# Side-chain swaps in a nanobody against SecB

The target was the protein-export chaperone SecB from Staphylococcus, or possibly one domain of it.

Target sequence: MGEVRKDIRFNEPYLKNISFNVNNNFNVEKFEGISEIKLEISKGFEKAFDKENDLKGSSLVSIEIEIGGMEEINPFHIKVEVAAIFEWDNFKPNEVDDYLNINAAAILYSYCRPHISYITSASGLPTYILPFYNFTNNKMNN

Starting nanobody, numbered sequentially along the chain: QVQLQESGGGLVQPGGSLRLSCAASGTPYGLFIMGWYRQAPGKERELVASIDYYDNTEYAESVEGRFTISRDNVKNTLYLQMNSLKPEDTAMYYCRDRFDNSWGQGTQVTVSS

Modelled complex:
């Protein structure tokens, strides 16, 4: 009677770290626009598998986003780190790595967006909204 | 980020028992893959026991059957129950969060008459 299907779910992501610094060295005459501010993404995960069923497991996944810096062209420097536990059933161990590197990363990236937009708008600066990022072209060992 | 604090070490006679605790803070999910390590003077740090999210455990051969690793995810605390202690178990014991590669500051265990 029971149906076996692939299932993957995550707990509500939590804000692991956030920092925001206005750059006092900012030179508005050198500013090239919001779309030109440097954006760097780092991600990581660790997996664990059920004792008796290696099609079932969990991973702690994190993403860190760094925006801008302290060079004169940057109005601010922002770091945000978000993490969540992803749990699955009926995935082969090799199948889940692609999901964690692509889908989980994209999900956590989207959870960072409101933190960044709020903090930039609350500081009296033009709001920075995370752009679309295509995780499907990431290197395997990122 | 993850803060780890060990406790429960001390001086004990051979054959005695100790229970080490490692309190984790700074993450609601910090007990994903955790371990206890030890380092005797002049030796490399070695794995004593580990436990993962599904309670899969591993033990060093020298402690298997005498030590038990466990955790309480409500209290974010990792434990090491050490029974039948031997002088060879004398070392500084460290708690480690594998995901963050974070270590505690250690708790000393000394087994001597």
């Amino acid at each position: 009677m029971g149906e076996v299907r692939k299932d993957i779910r995550f707990n509500e992501p939590y804000l692991k770290n956030i920092s925001f610094n206005v750059n006092n060295n900012f030179n508005v005459e050198k500013f090239e626009g919001i779309s030109e501010i440097k954006l760097e993404i780092s991600k990581g995960f660790e997996k664990a598998f059920d004792k008796e069923n290696d099609l079932k497991g969990s991973s702690l996944v994190s993403i860190e986003i760094e925006i801008g810096g302290m060079e004169e062209i940057n109005p601010f420097h922002i770091k945000v780190e978000v993490a969540a536990i992803f749990e699955w059933d009926n995935f082969k161990p090799n199948e889940v790595d692609d999901y964690l590197n692509i889908n989980a990363a994209a999900i956590l990236y989207s959870y960072c967006r409101p933190h960044i937009s709020y903090i930039t708008s609350a500081s009296g600066l033009p709001t920075y909204i995370l752009p679309f990022y295509n995780f499907t072209n990431n290197k395997m060992n990122n | 980020q993850v803060q780890l604090q060990e406790s429960g070490g001390g001086l004990v006679q051979p054959g005695g028992s100790l229970r080490l605790s490692c309190a984790a803070s700074g993450t609601p999910y910090g007990l994903f893959i955790m371990g206890w390590y030890r380092q005797a003077p002049g030796k490399e740090r070695e794995l004593v026991a580990s436990i993962d999210y599904y309670d899969n455990t591993e033990y060093a051969e020298s402690v298997e059957g005498r030590f038990t690793i466990s955790r309480d995810n409500v209290k974010n605390t990792l434990y090491l129950q050490m029974n039948s202690l031997k002088p060879e178990d004398t070392a500084m014991y460290y708690c480690r969060d594998r995901f963050d590669n974070s270590w505690g500051q250690g708790t000393q265990v000394t087994v001597s008459s």

All structures and binding outcomes here came from prediction, and none was measured.

## Round 1: Tyr54Phe + Arg98Ser

With Tyr54Phe + Arg98Ser, predicted affinity increased over the starting design. In CDR2, Phe54 gave up tyrosine's hydrogen bonds to target Gly57 and Ser58 but still lay against both, as well as Ala48, Phe49 and Asp50. In CDR3, Ser98 replaced a salt bridge to target Glu46 with a hydrogen bond. The ring's fit apparently mattered more than its hydroxyl, though neither swap could be credited alone. This design became the reference.

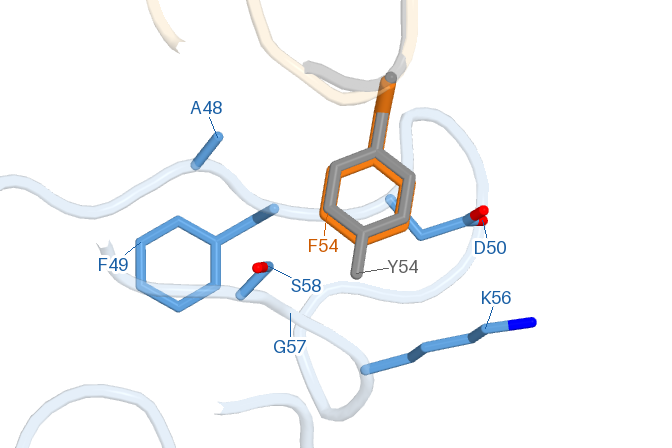
Tyr54Phe near target Ala48, Phe49, Gly57 and Ser58, with the old side chain gray, the new one orange and target residues blue. Only one of the repeated predictions is pictured each time, with dashes for its possible hydrogen bonds; only those that persist from model to model count as bonds in the text.

## Round 2: Phe32Asn + Tyr53Phe

Phe32Asn + Tyr53Phe badly underperformed the reference in silico, and no reliable pose emerged. Phe32, in CDR1, had covered target strand residues Glu46 to Ala48 and Ser58 to Leu60, a patch probably too broad for a small, polar asparagine. The CDR2 swap also removed the hydroxyl that Tyr53 offered to target Glu87.

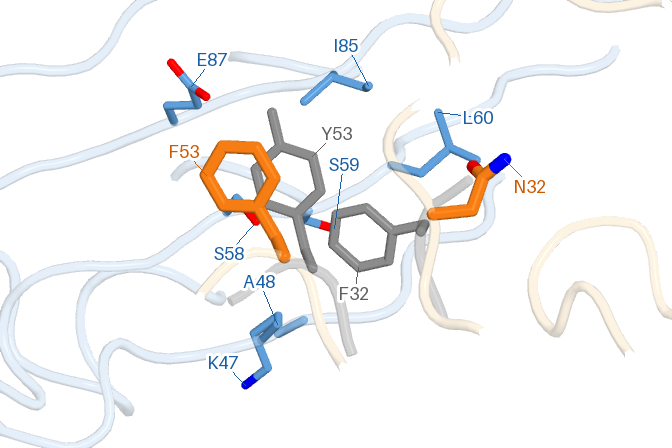
Phe32Asn and Tyr53Phe beside target Ala48, Ser58, Leu60 and Glu87.

## Round 3: Pro28Phe + Tyr53Met

Pro28Phe + Tyr53Met was expected to hurt considerably. The model could not place this binder with confidence, so I can only reason from the old contacts. Compact Pro28, in CDR1, had rested on target Tyr14, while Tyr53 had touched target Ser58 and Ile85 and hydrogen-bonded to Glu87. Methionine offered neither a ring nor a hydroxyl.

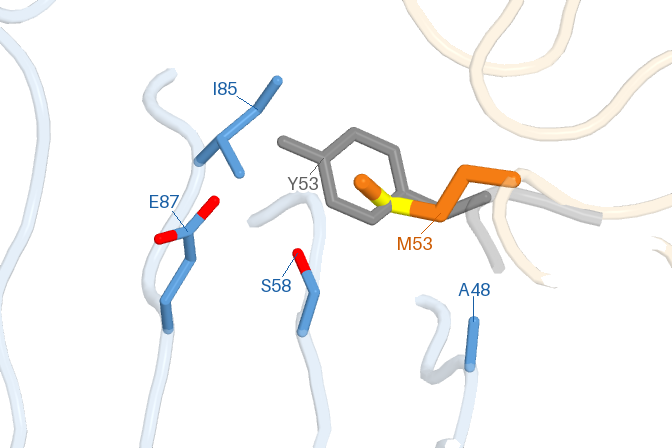
Tyr53Met with target Ser58, Ile85 and Glu87.

## Round 4: Tyr29Phe + Asn56Asp

Predicted affinity fell sharply with Tyr29Phe + Asn56Asp, leaving no trustworthy pose. In the reference, CDR1's Tyr29 lay against target Asn11, Tyr14 and Ile85 and hydrogen-bonded to the Glu12 backbone. CDR2's Asn56 bonded to the backbone of target Phe49 and touched Lys51. Both swaps removed a hydrogen-bond donor, but either could have been responsible.

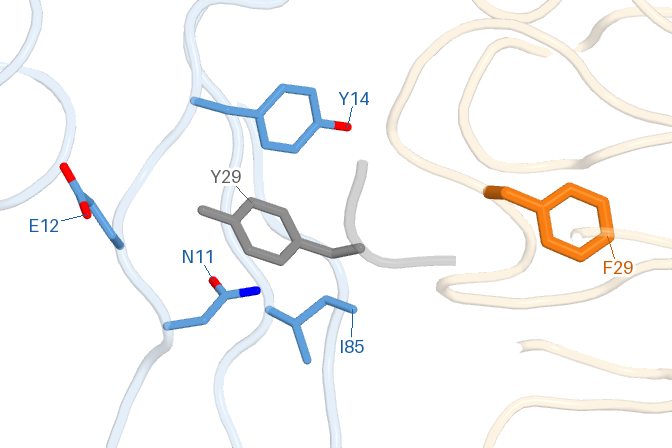
Tyr29Phe, laid onto the earlier design's pose, near target Asn11, Glu12, Tyr14 and Ile85.

## Round 5: Pro28Tyr + Phe32Asp

Pro28Tyr + Phe32Asp was predicted to destabilize the complex severely, and no convincing arrangement was found. Aspartate would have put a negative charge where the binder's ring had met target Leu60 and acidic Glu46, plausibly a poor match for both. Losing proline's rigidity beside target Tyr14 may have added to the cost.

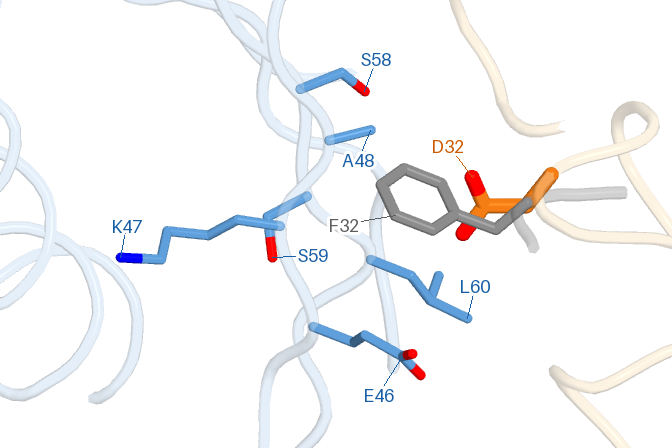
Phe32Asp among target Glu46, Ala48, Ser58 and Leu60.

## Round 6: Tyr29Ser + Phe99Arg

The pair Tyr29Ser + Phe99Arg was predicted to be very harmful and yielded no dependable pose. Phe99, in CDR3, had spread across target Gly44, Phe45, Glu46, Leu60 and Ser62. A flexible, charged arginine was probably a poor substitute on that surface, although the binder's position 29 changed too.

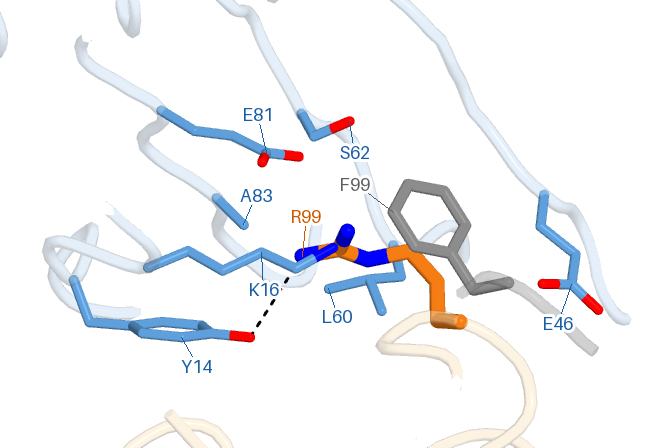
Phe99Arg near target Lys16, Glu46, Leu60 and Ser62.

## Round 7: Asn56Tyr + Phe99Asn

In silico, Asn56Tyr + Phe99Asn underperformed by a wide margin. Tyr56 traded the bond to target Phe49 for packing and hydrogen bonds at loop residues Asp50 and Lys51. Asn99 only grazed target Lys16, Glu46 and Leu60. Elsewhere, binder Phe32 reached target Ile85, but binder Ile33 left target Glu46 and binder Asp100 lost its salt bridge to target Lys16. The new contacts seemingly could not repay those losses.

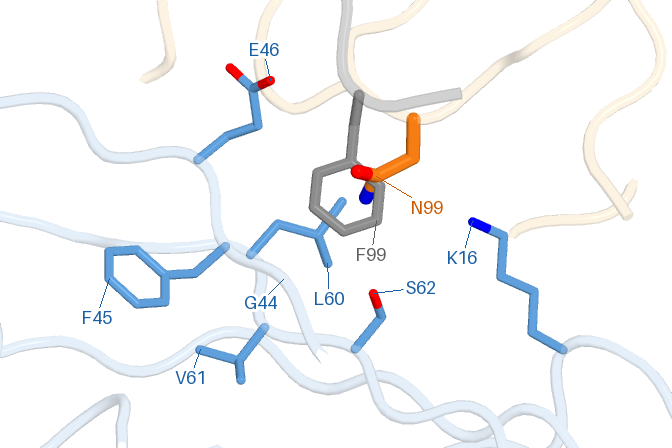
Phe99Asn beside target Lys16, Glu46, Leu60 and Ser62.

## Round 8: Tyr53Lys + Phe99Ile

Tyr53Lys + Phe99Ile brought a steep decrease in predicted affinity. Lys53 formed a salt bridge with target Glu87 but no longer touched Ile85. Ile99 lost the ring's packing and made only a backbone hydrogen bond to target Lys16. Binder Pro28, Ser98 and Asp100 also lost their target partners, suggesting that the whole interface had shifted.

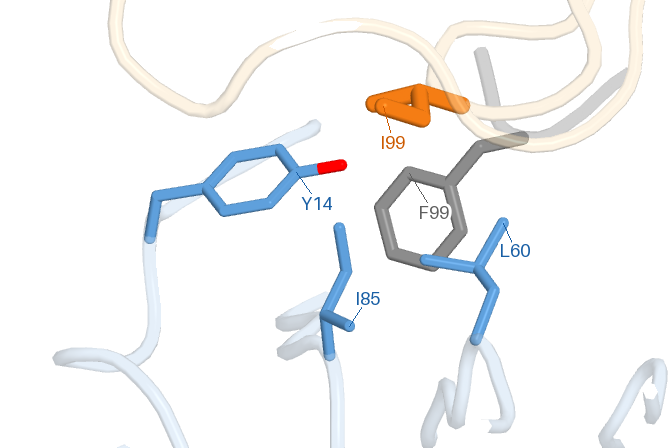
Phe99Ile, with the old binder laid onto the new pose, near target Tyr14, Leu60 and Ile85.

## Round 9: Pro28Leu + Ser98Gly

Pro28Leu + Ser98Gly was expected to hurt a great deal, and its placement was uncertain. Glycine had no hydroxyl to continue Ser98's bond with target Glu46, and leucine lacked the ring that Pro28 had set against target Tyr14. Both swaps may also have loosened the binder's loops.

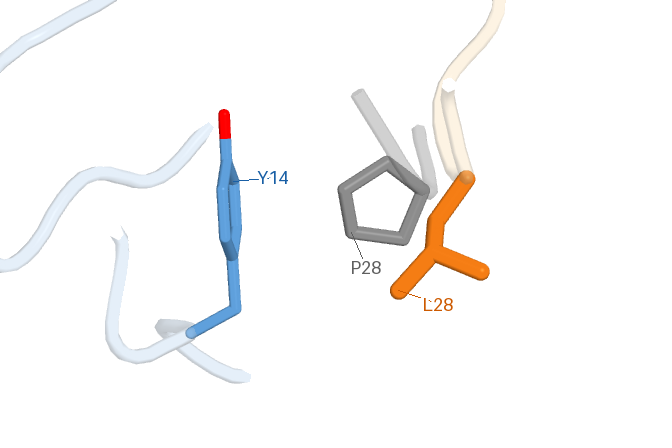
Pro28Leu next to target Tyr14.

## Round 10: Tyr29Phe + Tyr53His

For Tyr29Phe + Tyr53His, the prediction was a strongly destabilized complex with no credible pose. Phe29 could not supply tyrosine's bond to the target's Glu12 backbone, and the shorter His53 may have struggled to reach target Glu87. I could not separate the two effects.

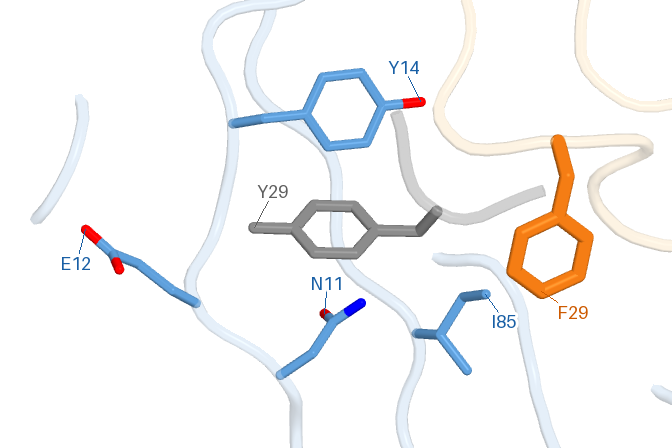
Tyr29Phe, overlaid on the earlier design's pose, beside target Glu12, Tyr14 and Ile85.

## Round 11: Tyr29Ser + Phe99Met

Tyr29Ser + Phe99Met greatly underperformed the reference in silico. Ser29 lost the bond to target Glu12 but made one to Asn11 and still touched Tyr14 and Ile85. Met99 retained only target Leu60 from phenylalanine's broad footprint. That made position 99 the likelier culprit, and suggested that hydrophobicity alone was not enough there.

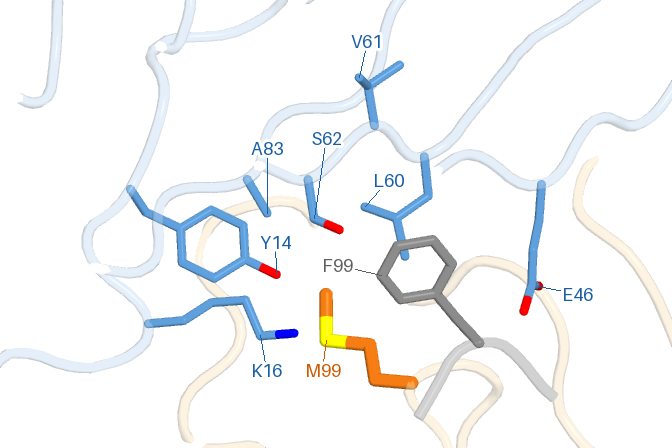
Phe99Met with target Glu46, Leu60 and Ser62.

## Round 12: Tyr29Leu + Phe54Met

Tyr29Leu + Phe54Met was predicted to do substantial harm, and the binder found no well-defined position. Aliphatic side chains replaced the rings that had faced target Tyr14 and Ile85 on one side, and Ala48 to Asp50, Gly57 and Ser58 on the other. The old contacts did not reveal which swap cost more.

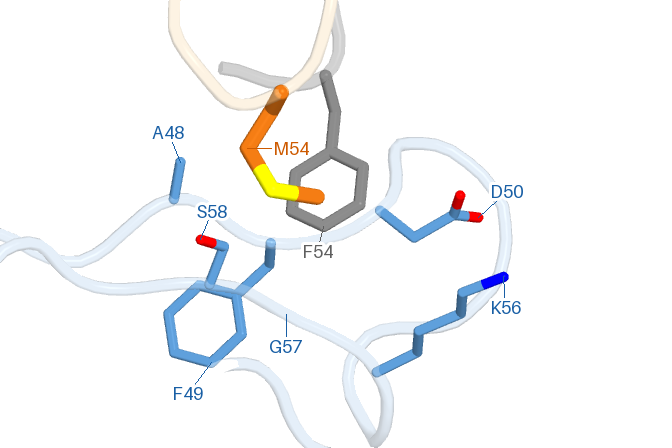
Phe54Met near target Ala48, Phe49, Gly57 and Ser58.

## Round 13: Thr27Val + Tyr29Gly

Thr27Val + Tyr29Gly outperformed the reference in silico. In CDR1, Thr27 had only brushed target Tyr14, and Val27 made no lasting contact. Gly29 shed tyrosine's packing and hydrogen-bonded through its backbone to target Asn11. Meanwhile, binder Phe32, Tyr53 and Phe54 gained packing against target Ile85, Glu87 and Lys56, respectively. Perhaps a less bulky, more pliable loop let those rings settle, though neither swap was tested alone. Both were carried into the new reference.

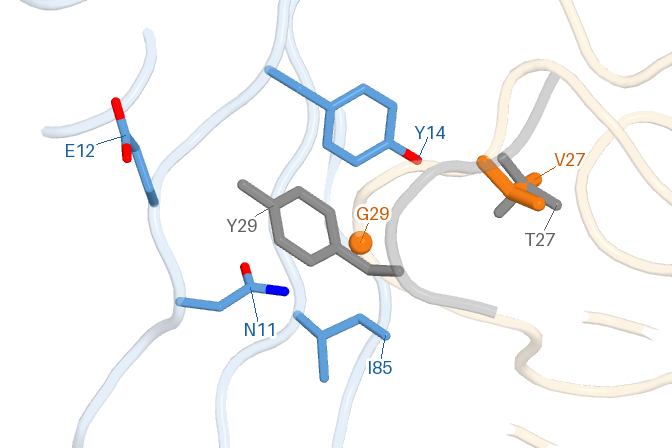
Thr27Val and Tyr29Gly beside target Asn11, Glu12, Tyr14 and Ile85.

## Round 14: Phe54Met + Phe99Leu

Against this reference, predicted affinity decreased with Phe54Met + Phe99Leu. Met54 preserved the ring's contacts, whereas Leu99 touched only target Glu46. Hydrogen bonds from binder Gln1, Tyr53 and Ser98 to target Lys16, Glu87 and Glu46 also disappeared. The shrunken footprint again pointed toward position 99, without proving it.

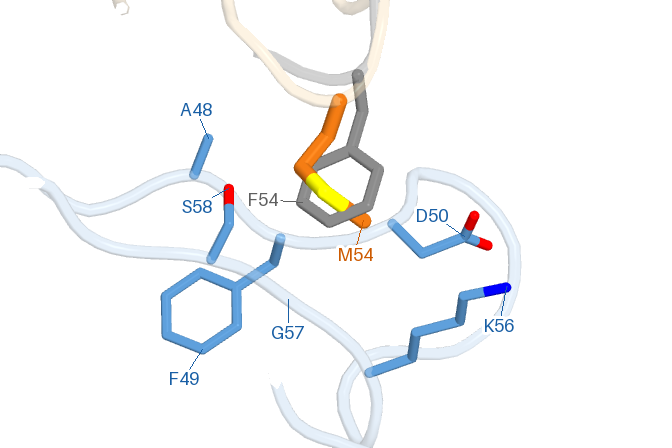
Phe54Met among target Ala48, Phe49, Asp50, Lys56 and Ser58.

## Round 15: Gly29Arg + Phe32Tyr

Gly29Arg + Phe32Tyr was predicted to be harmless, coming out about level with the reference, which stayed in place. Arg29 lay against target Asn11, Glu12 and Tyr14 and bonded to the Glu12 backbone. Tyr32 kept much of the ring's packing and added hydrogen bonds to the target's strand backbones, but lost Lys47 and Ile85. Binder Phe99 gained a backbone bond to target Glu46, while binder Phe54 left target Lys56. Gains and losses may simply have balanced.

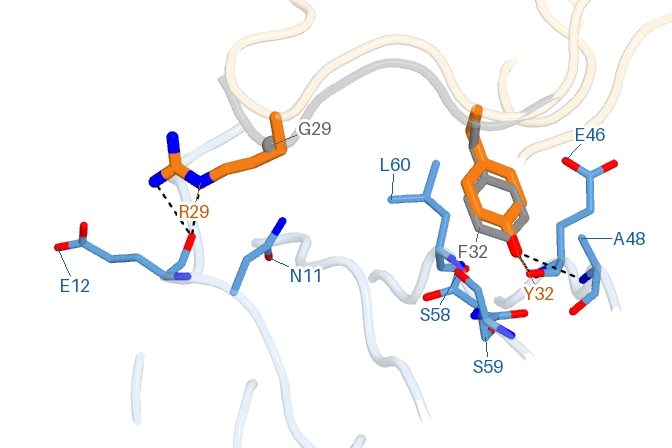
Gly29Arg and Phe32Tyr with target Asn11, Glu12, Glu46, Ser58 and Leu60.

## Round 16: Phe32Asn + Asp100Gly

Phe32Asn + Asp100Gly was expected to hurt heavily, and no reliable pose remained. Asparagine again removed the binder's ring from the target strands. Glycine erased Asp100's salt bridge to target Lys16, and any relief from repulsion by nearby target Glu81 was evidently insufficient to rescue the pair.

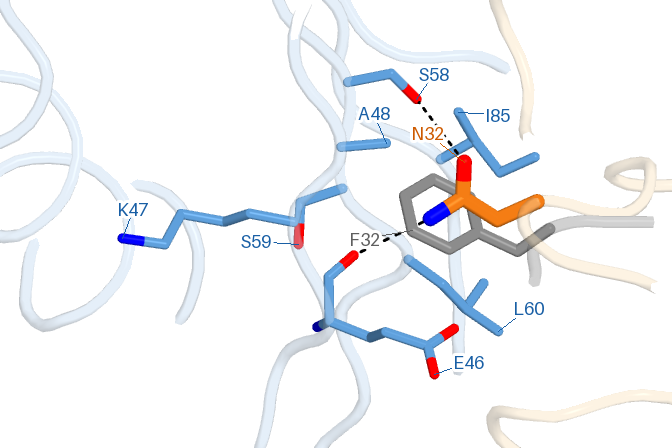
Phe32Asn near target Glu46, Ala48, Ser58, Leu60 and Ile85.

## What the predictions favored

The best design came from round 13 and carried Thr27Val + Tyr29Gly + Tyr54Phe + Arg98Ser. It far outperformed the start in silico, with a moderately confident interface.

Final sequence: QVQLQESGGGLVQPGGSLRLSCAASGVPGGLFIMGWYRQAPGKERELVASIDYFDNTEYAESVEGRFTISRDNVKNTLYLQMNSLKPEDTAMYYCRDSFDNSWGQGTQVTVSS

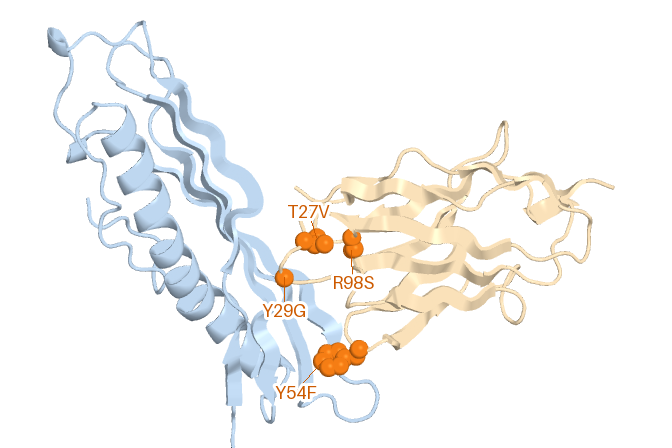
The final complex, with the target pale blue, the binder pale orange and side chains that differ from the start as orange spheres.

Because swaps came in pairs, each preference was an inference. Above all, the predictions favored aromatic rings on the target's strands: phenylalanine or tyrosine at binder position 32, over target Glu46, Ser58 and Leu60, and phenylalanine at 99, over target Gly44 to Glu46, Leu60 and Ser62. They also favored binder Tyr53, whose ring and hydroxyl suited target Ile85 and Glu87, and binder Phe54 beside target Ala48 and Gly57.

Around that core, the preferred design kept binder Pro28 on target Tyr14, with binder Asn56, Ser98 and Asp100 as polar partners for target Phe49's backbone, Glu46 and Lys16. Position 29 needed no ring and accepted glycine or arginine in the pairs tried. The predictions argued against replacing the binder's Pro28 or Tyr53, and especially against giving up the rings at 32 and 99, even for a hydrophobic side chain at 99.